# Nanobody variants against a fungal fascin-like domain

The target is a fascin-like domain-containing protein from Fusarium oxysporum, possibly just one domain of it.

Target sequence: MLALATLGKYVASAANGGHLSASGTSANDAYAFSSVYVPNAGTLQLARSNQYVTADQSGASALSATRATASTWERFIIRQKIGESQGVYSIKAASNGKYVRVGGDGALVNDGAVENDATGFRFVKA

Starting nanobody (VHH): QVQLQESGGGLEQPGGSLRLSCATSGVSVSINVVGWYRQAPGKQRELVATFSSGGRIKYADFVEGRFTISRDNAKNTVYLQMNGLRPEDTAVYYCHANAYNYEIGLNVEYWGQGTQVTVSS

The two are predicted to dock like this:
């Protein structure tokens, strides 16, 4: 189980609606990661609800932990960010091939066109 | 931090040969798949060859027997021997790996920065 950390916060999932944001002051939410080397995309499953994180094709909505089963919209690629501090990774949504960013309101959104747009995340054992 | 470092690119004549190398360095990882992709100007990045931990090798159809992927585990290095080069092989060649990262306990995708191969027309 891993918590996600970025921008001095932890990624938290809303109690109603499941939206992910960089808003937590502690590692309260943990995720089970499924890692697949081929086709090179895995899933994130929120531990407290067993719901999969989903990212729609539009990239206009926040990621949310709301899906009981995993299909294309629930798959993500973890990539080491070149040129960043040690232990920093990007997350790319398989649904639209775009990178996850933390928007101005703190929400996680899959709208980053290139890896340099991606928010850097750290993974913390929970 | 894990680093994939390509080398061996350059300028060649049609029918010539190059050997690309990709050295892996940094924290301890267990490679699941390693290989080569290429990207020509204005085109999408495409698979050239892969080498899996189980020893399986895969080539793209356009390779047509001209390229050979190989591995030297003692040096943590993967090679792409490119023979019979053609102008359409002109591209930036990227080393790519999917590997289990023991520091975070996840499979992670790694890319090199690329090496230019140019085959004169």
């Amino acid at each position: 189980m891993l918590a996600l950390a970025t921008l001095g916060k932890y990624v938290a999932s809303a109690a109603n609606g499941g939206h992910l944001s960089a808003s937590g002051t502690s590692a309260n939410d943990a995720y089970a990661f499924s890692s697949v080397y081929v086709p090179n995309a895995g899933t994130l499953q929120l531990a407290r609800s067993n719901q999969y994180v989903t990212a729609d094709q539009s990239g206009a909505s926040a990621l949310s932990a709301t899906r009981a089963t995993a299909s294309t919209w629930e798959r993500f690629i973890i990539r080491q960010k070149i040129g960043e501090s040690q232990g920093v990774y990007s997350i790319k949504a398989a649904s639209n091939g775009k990178y996850v960013r933390v928007g101005g309101d703190g929400a996680l959104v899959n709208d980053g066109a290139v890896e340099n747009d991606a928010t850097g995340f750290r993974f913390v054992k929970a | 931090q894990v680093q994939l470092q390509e080398s061996g690119g350059g300028l060649e004549q049609p029918g010539g040969s190059l050997r690309l190398s990709c050295a892996t360095s940094g924290v301890s990882v267990s490679i699941n798949v390693v290989g080569w992709y290429r990207q020509a100007p204005g085109k999408q990045r495409e698979l050239v060859a892969t080498f899996s931990s189980g020893g399986r090798i895969k080539y793209a159809d356009f390779v047509e027997g001209r390229f050979t992927i190989s591995r030297d585990n003692a040096k943590n290095t993967v090679y792409l021997q490119m023979n019979g080069l053609r102008p359409e092989d002109t591209a930036v060649y990227y080393c790519h790996a999917n590997a289990y990262n023991y520091e975070i306990g996840l499979n992670v995708e790694y890319w090199g920065q690329g090496t230019q191969v140019t085959v004169s027309s």

Numbering runs sequentially along each chain, not by an antibody scheme. The site combines target loops around Ser35, Tyr37 and Asn40 with strand residues including Ile77, Ile78, Arg79, Tyr89 and Phe123. The nanobody approaches it mainly through CDR3.

Every structure and outcome here is computed, not measured. Each variant is built on and compared with the template, the best design up to that point. Replacements are always in the binder.

## Variant 1

CDR1 Asn32 touches target Tyr37. In CDR3, Leu106 contacts target Leu2, Phe33 and Phe123, Val108 lies against target residues 78–80 and Tyr89, and Glu109 forms a salt bridge with target Arg79. What does N32I/L106V/V108E/E109I do?

Result: Computed binding drops sharply, and no reliable pose emerges. Moving the acid from 109 to 108 probably breaks the salt bridge and puts charge against hydrophobic side chains.

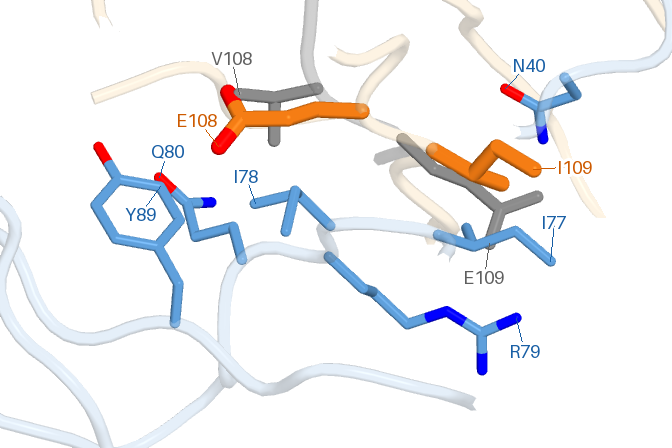
E109I and V108E, laid onto the template's pose near target Ile78, Arg79 and Tyr89, with old side chains gray, new ones orange and target residues blue. Only one of the repeated predictions is pictured each time, with dashes for its possible hydrogen bonds; the text counts only contacts that most of the models share.

## Variant 2

CDR1 Val27 has no stable contact. In CDR3, Asn98 touches target Tyr37 and hydrogen-bonds to target Asn40, Glu103 grazes target Lys125, and Leu106 reaches target Phe123. How does V27S/N98F/E103D/L106S compare?

Result: It underperforms in silico, with an uncertain placement. Small, polar serine may be a poor substitute for leucine's hydrophobic bulk.

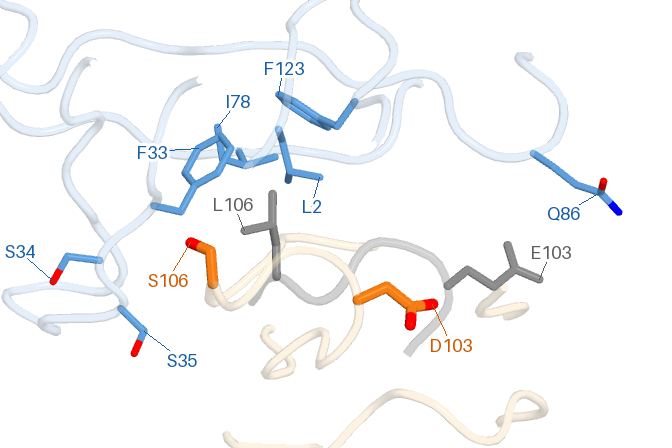
L106S and E103D near target Leu2, Phe33 and Phe123.

## Variant 3

CDR1 Val33 rests on target Tyr37, while CDR2 Ser53 has no steady partner. Asn98 bonds to target Asn40, and Val108 contacts target residues 78–80 and Tyr89. What follows from V33E/S53G/N98F/V108I?

Result: The modelled interface improves, and this becomes the template. In a shifted pose, Glu33 hydrogen-bonds to target Tyr37 and Asn40, and the Gly53 backbone to target Tyr37. Phe98 lies against target Asn40, Ala41 and Ile77, while Ile108 keeps target Ile78 and Tyr89. Glu33 may take over Asn98's polar role, letting the ring add packing, though no replacement is tested alone.

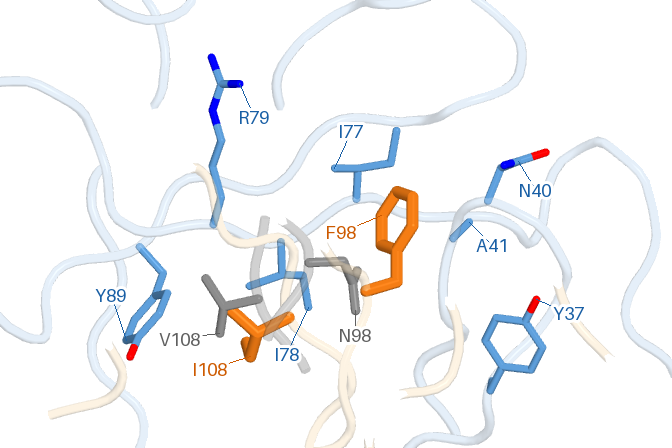
V108I and N98F near target Asn40, Ile77, Ile78 and Tyr89.

## Variant 4

Phe98 covers target Ala41 and Ile77, Ile104 and Ile108 both touch target Tyr89, and Glu109 pairs with target Arg79. What is the effect of F98T/I104M/I108L/E109Q?

Result: The predicted effect is strongly negative, with no dependable pose. Glutamine keeps glutamate's shape without its charge, and threonine covers less surface than a ring. Either loss could matter.

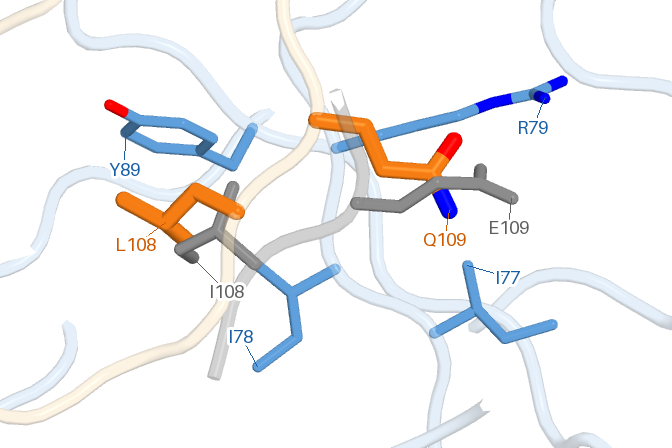
E109Q and I108L near target Ile78, Arg79 and Tyr89.

## Variant 5

Glu33 hydrogen-bonds to target Tyr37 and Asn40, Phe98 also meets target Asn40, and Glu103 brushes target Lys125. How does E33F/F98N/E103D fare?

Result: It is predicted to bind much more weakly. The pose moves: Phe33 touches target Tyr37 without hydrogen bonds, Asn98 only grazes it, and Asp103 stays marginal. Losing both polar bonds and ring packing probably loosens the hold on this target loop.

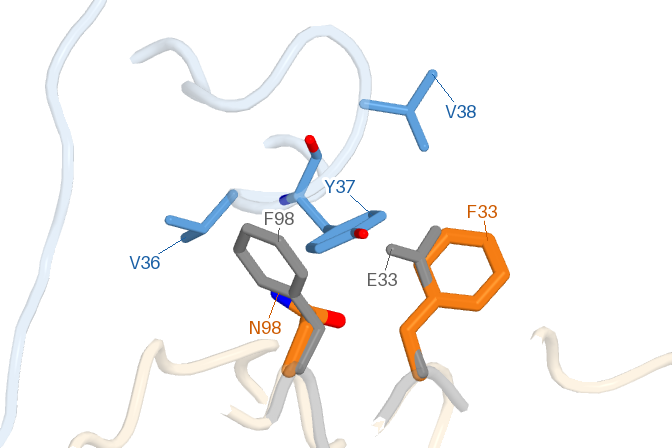
E33F and F98N near target Val36, Tyr37 and Val38, with the old binder laid onto the new pose.

## Variant 6

Asn32 sits against target Tyr37, and Phe98 against target Asn40, Ala41 and Ile77. What happens with N32V/F98D?

Result: The modelled interface deteriorates badly, leaving the placement unresolved. Aspartate is costly to remove from water and probably ill suited to nonpolar neighbours, although Val32 may contribute.

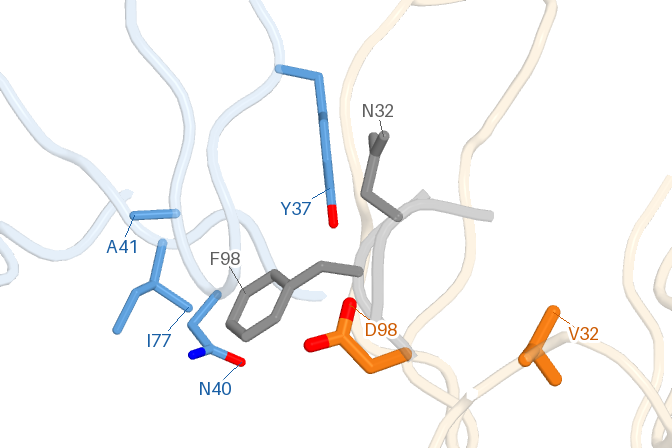
F98D and N32V near target Tyr37, Ala41 and Ile77.

## Variant 7

Asn32 and CDR3 Asn107 touch target Tyr37, and Asn107 also hydrogen-bonds to target Ser35. Leu106 meets target Leu2, Ser35 and Phe123, and Glu109 pairs with target Arg79. Where does N32S/L106Y/N107S/E109H leave binding?

Result: Computed binding goes far down, without a trustworthy pose. Histidine cannot supply the negative charge, and tyrosine may be too bulky at 106.

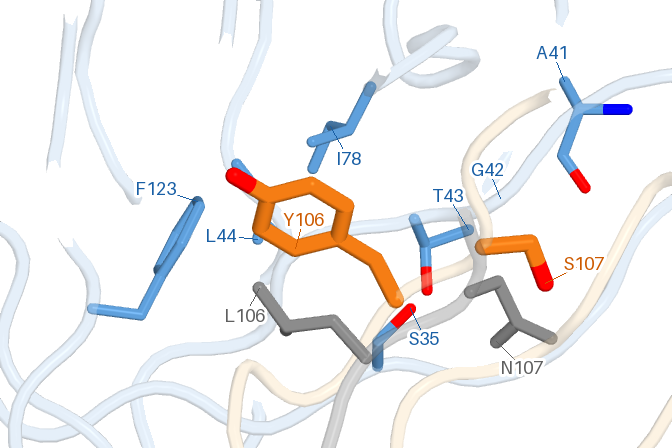
L106Y and N107S, laid onto the template's pose near target Ser35, Leu44 and Phe123.

## Variant 8

Gly53 and Asn107 make backbone hydrogen bonds to target Tyr37 and Ser35, respectively. Phe98 and Glu109 both touch target Ile77, and Glu109 pairs with target Arg79. What does G53F/F98Y/N107G/E109D change?

Result: This variant underperforms by a wide margin in silico and has no clear pose. Shorter aspartate may miss the arginine, or a ring at 53 may crowd the target. The four effects cannot be separated.

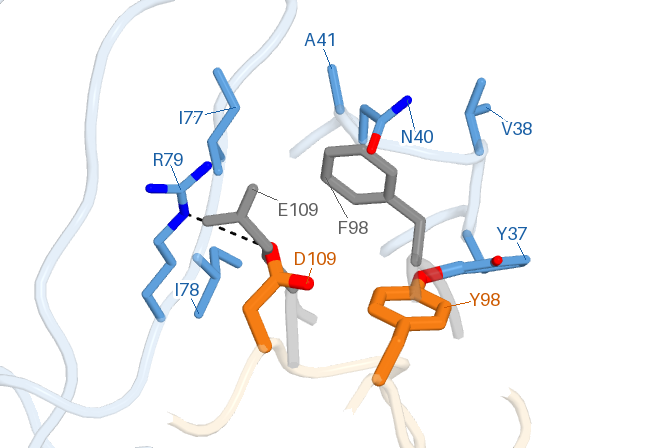
E109D and F98Y near target Asn40, Ile77 and Arg79.

## Variant 9

Gly53 bonds to target Tyr37, Phe98 covers target Ala41 and Ile77, and CDR3 Gly105 skims target Leu2 and Ser35. How does G53R/F98L/G105A perform?

Result: Much weaker binding is predicted, and the pose is unreliable. The glycines may allow close approaches or backbone shapes that side chains hinder, and leucine lacks the ring's flat face.

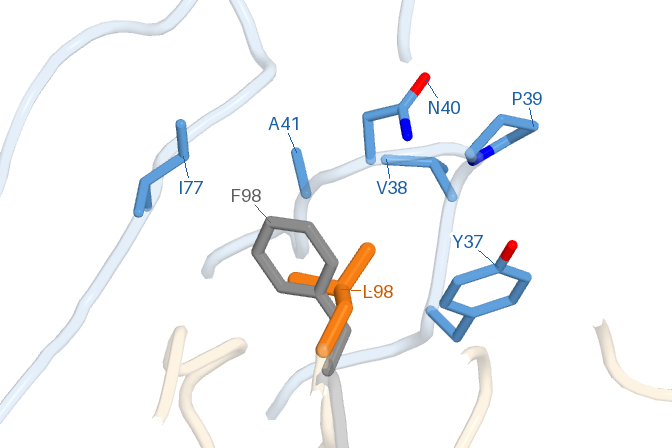
F98L, laid onto the template's pose near target Asn40, Ala41 and Ile77.

## Variant 10

Asn32 contacts target Tyr37, and Leu106 contacts target Leu2, Ser35 and Phe123. What comes of N32M/L106T?

Result: Computed binding goes down. The pose shifts, Met32 finds no steady partner, and Glu33 loses target Tyr37. Thr106 touches target Phe33 and hydrogen-bonds to the target Ser34 backbone, which apparently does not repay the lost contacts.

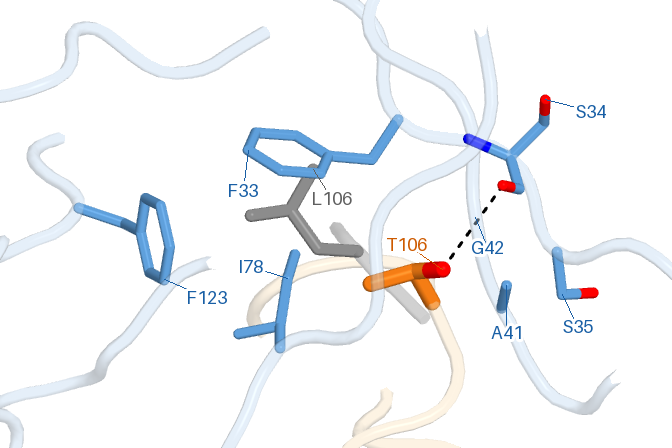
L106T near target Phe33, Ser34 and Phe123.

## Variant 11

Ile108 rests on target Ile78 and Tyr89, and Glu109 forms the salt bridge with target Arg79. What is predicted for I108L/E109R?

Result: The modelled interface deteriorates severely, with no credible pose. Repulsion between two arginines is the likeliest cause, though leucine's different branching could add to it.

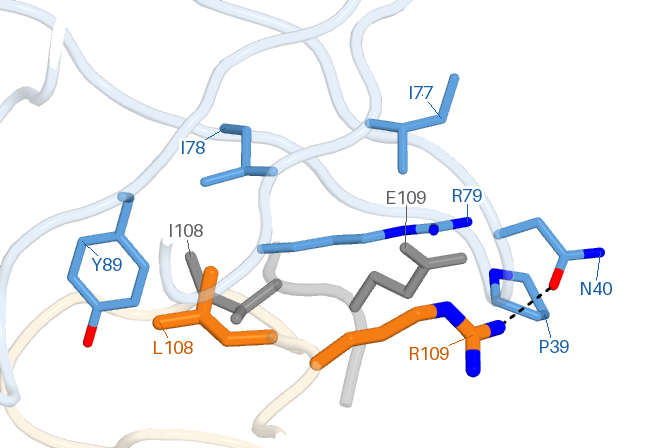
E109R and I108L near target Ile78, Arg79 and Tyr89.

## Variant 12

CDR2 Gly54 has no lasting contact. Leu106 touches target Leu2, Ser35 and Phe123, while Asn107 bonds to target Ser35 and touches target Tyr37. How does G54D/L106I/N107V compare?

Result: It is predicted to bind more tightly and becomes the template. Ile106 meets target Ser35, Ile78 and Phe123. Val107 keeps the backbone bond to target Ser35 and packs against target Val36, Tyr37 and Gly42, while Phe98 gains target Tyr37. Since Asp54 has no steady contact, broader hydrophobic packing is the plausible explanation.

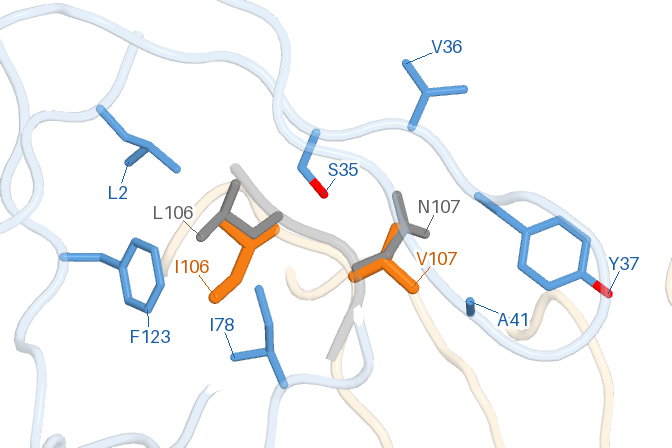
N107V and L106I near target Ser35, Val36, Tyr37 and Phe123.

## Variant 13

Gly53 now just brushes target Tyr37, and CDR3 Tyr100 grazes target Ser35. Ile104 lies on target Tyr89 and Phe123, and Glu109 pairs with target Arg79. What does G53S/Y100A/I104K/E109R do?

Result: The predicted effect is heavily negative, and the placement is doubtful. Charge reversal at 109 is again suspect, and lysine may suit the aromatic patch poorly.

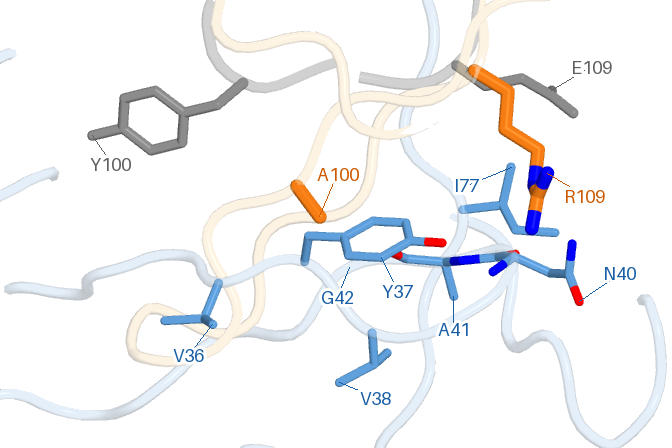
E109R and Y100A, laid onto the template's pose near target Tyr37, Asn40 and Ile77.

## Variant 14

Glu103 has no steady contact, and Ile104 touches target Tyr89 and Phe123. How does E103K/I104F fare?

Result: Computed binding is essentially unchanged, so the template stays. Lys103 also lacks a stable partner, and Phe104 keeps only target Phe123. Charge at 103 seems unimportant, and 104 appears to accept another hydrophobic shape.

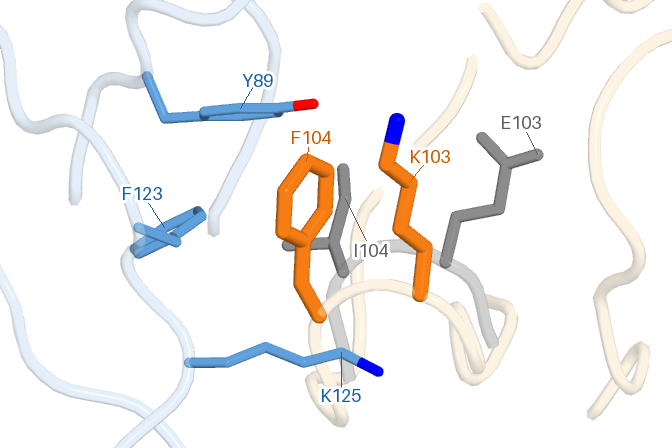
I104F and E103K near target Tyr89, Phe123 and Lys125.

## Variant 15

Asn32 leans on target Tyr37, and Ile106 on target Ser35, Ile78 and Phe123. What follows from N32M/I106S?

Result: The variant greatly underperforms in silico, with no settled pose. As in variants 2 and 10, a small polar residue at 106 probably sacrifices hydrophobic packing, though Met32 may share the blame.

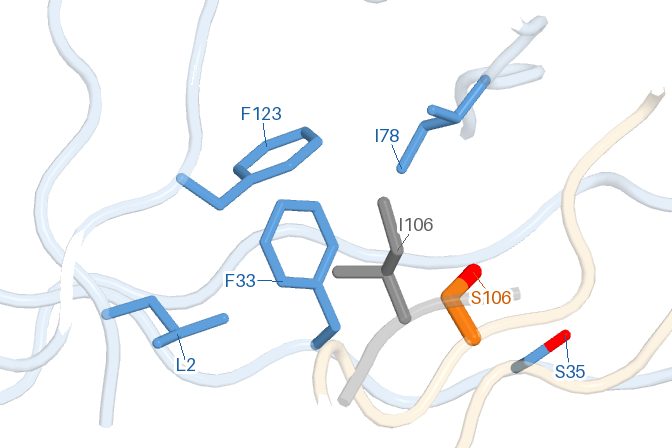
I106S near target Ser35, Ile78 and Phe123.

## Variant 16

Gly53 grazes target Tyr37, and Gly105 grazes target Leu2 and Ser35. Phe98 contacts target Tyr37, Asn40, Ala41 and Ile77, and Glu109 pairs with target Arg79. What is the effect of G53E/F98L/G105M/E109H?

Result: Computed binding falls steeply, and no pose is convincing. Losing the ring and the acid while enlarging two glycines offers several possible causes.

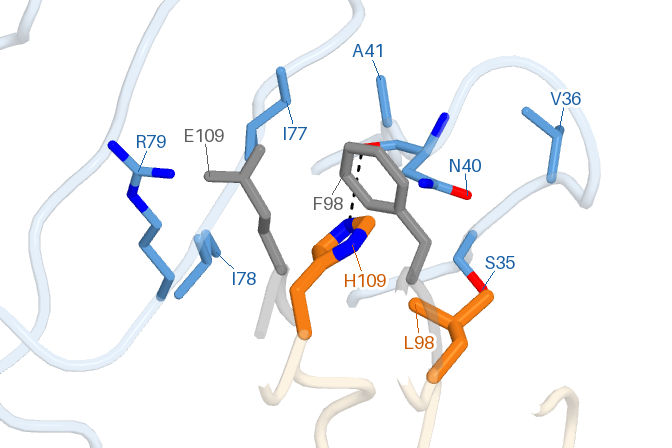
E109H and F98L near target Asn40, Ile77 and Arg79.

## Variant 17

CDR2 Ser52 has no stable contact, and Ile106 meets target Ser35, Ile78 and Phe123. What happens with S52F/I106L?

Result: It outperforms the template in silico and replaces it. Phe52 reaches target Pro39, Leu106 touches target Ser34, Ser35 and Phe123, and Val107 adds packing with target Ser35, while Glu33 loses some with target Asn40. Aromatic rings pack well against proline, so Phe52 may drive the gain, but it is not tested alone.

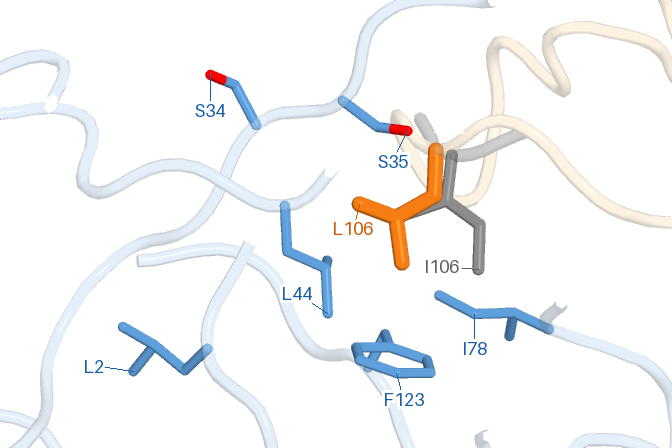
I106L near target Ser34, Ser35 and Phe123.

## The best design

Variant 17 is the best overall, carrying V33E/S52F/S53G/G54D/N98F/N107V/V108I relative to the start. It is predicted to bind far more tightly than the starting nanobody, with a confidently modelled interface.

Final sequence: QVQLQESGGGLEQPGGSLRLSCATSGVSVSINEVGWYRQAPGKQRELVATFFGDGRIKYADFVEGRFTISRDNAKNTVYLQMNGLRPEDTAVYYCHAFAYNYEIGLVIEYWGQGTQVTVSS

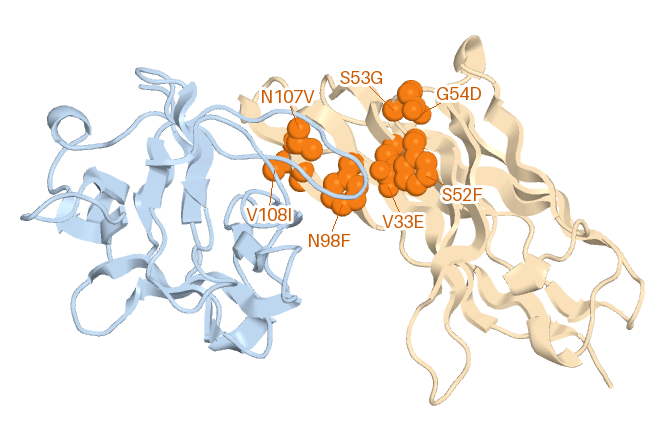
The whole final complex, with the target pale blue, the binder pale orange and side chains that differ from the start as orange spheres.

## What this target wants

Because replacements always come in groups, these preferences are inferences. Along the target's strands, the predictions favor binder Glu109, salt-bridged to target Arg79 and bonded backbone to backbone with target Ile78. They also favor hydrophobic CDR3 side chains: isoleucine at 108 against target Ile78 and Tyr89, and, against target Phe123, leucine or isoleucine at 106 and isoleucine or phenylalanine at 104.

Around the target loop from Ser35 to Gly42, they favor a mix of hydrogen bonds and packing. Binder Glu33 bonds to target Tyr37 and Asn40, while binder Asn32 and Gly53 lie close to that tyrosine. Binder Phe98 and Val107 supply nonpolar surface, and binder Phe52 covers target Pro39.

The predictions argue against replacing binder Glu109, particularly with a positive charge, and against small polar residues at 106 or an acid at 108. Variants that give up binder Phe98 or Asn32, or enlarge Gly53 or Gly105, also consistently underperform in silico.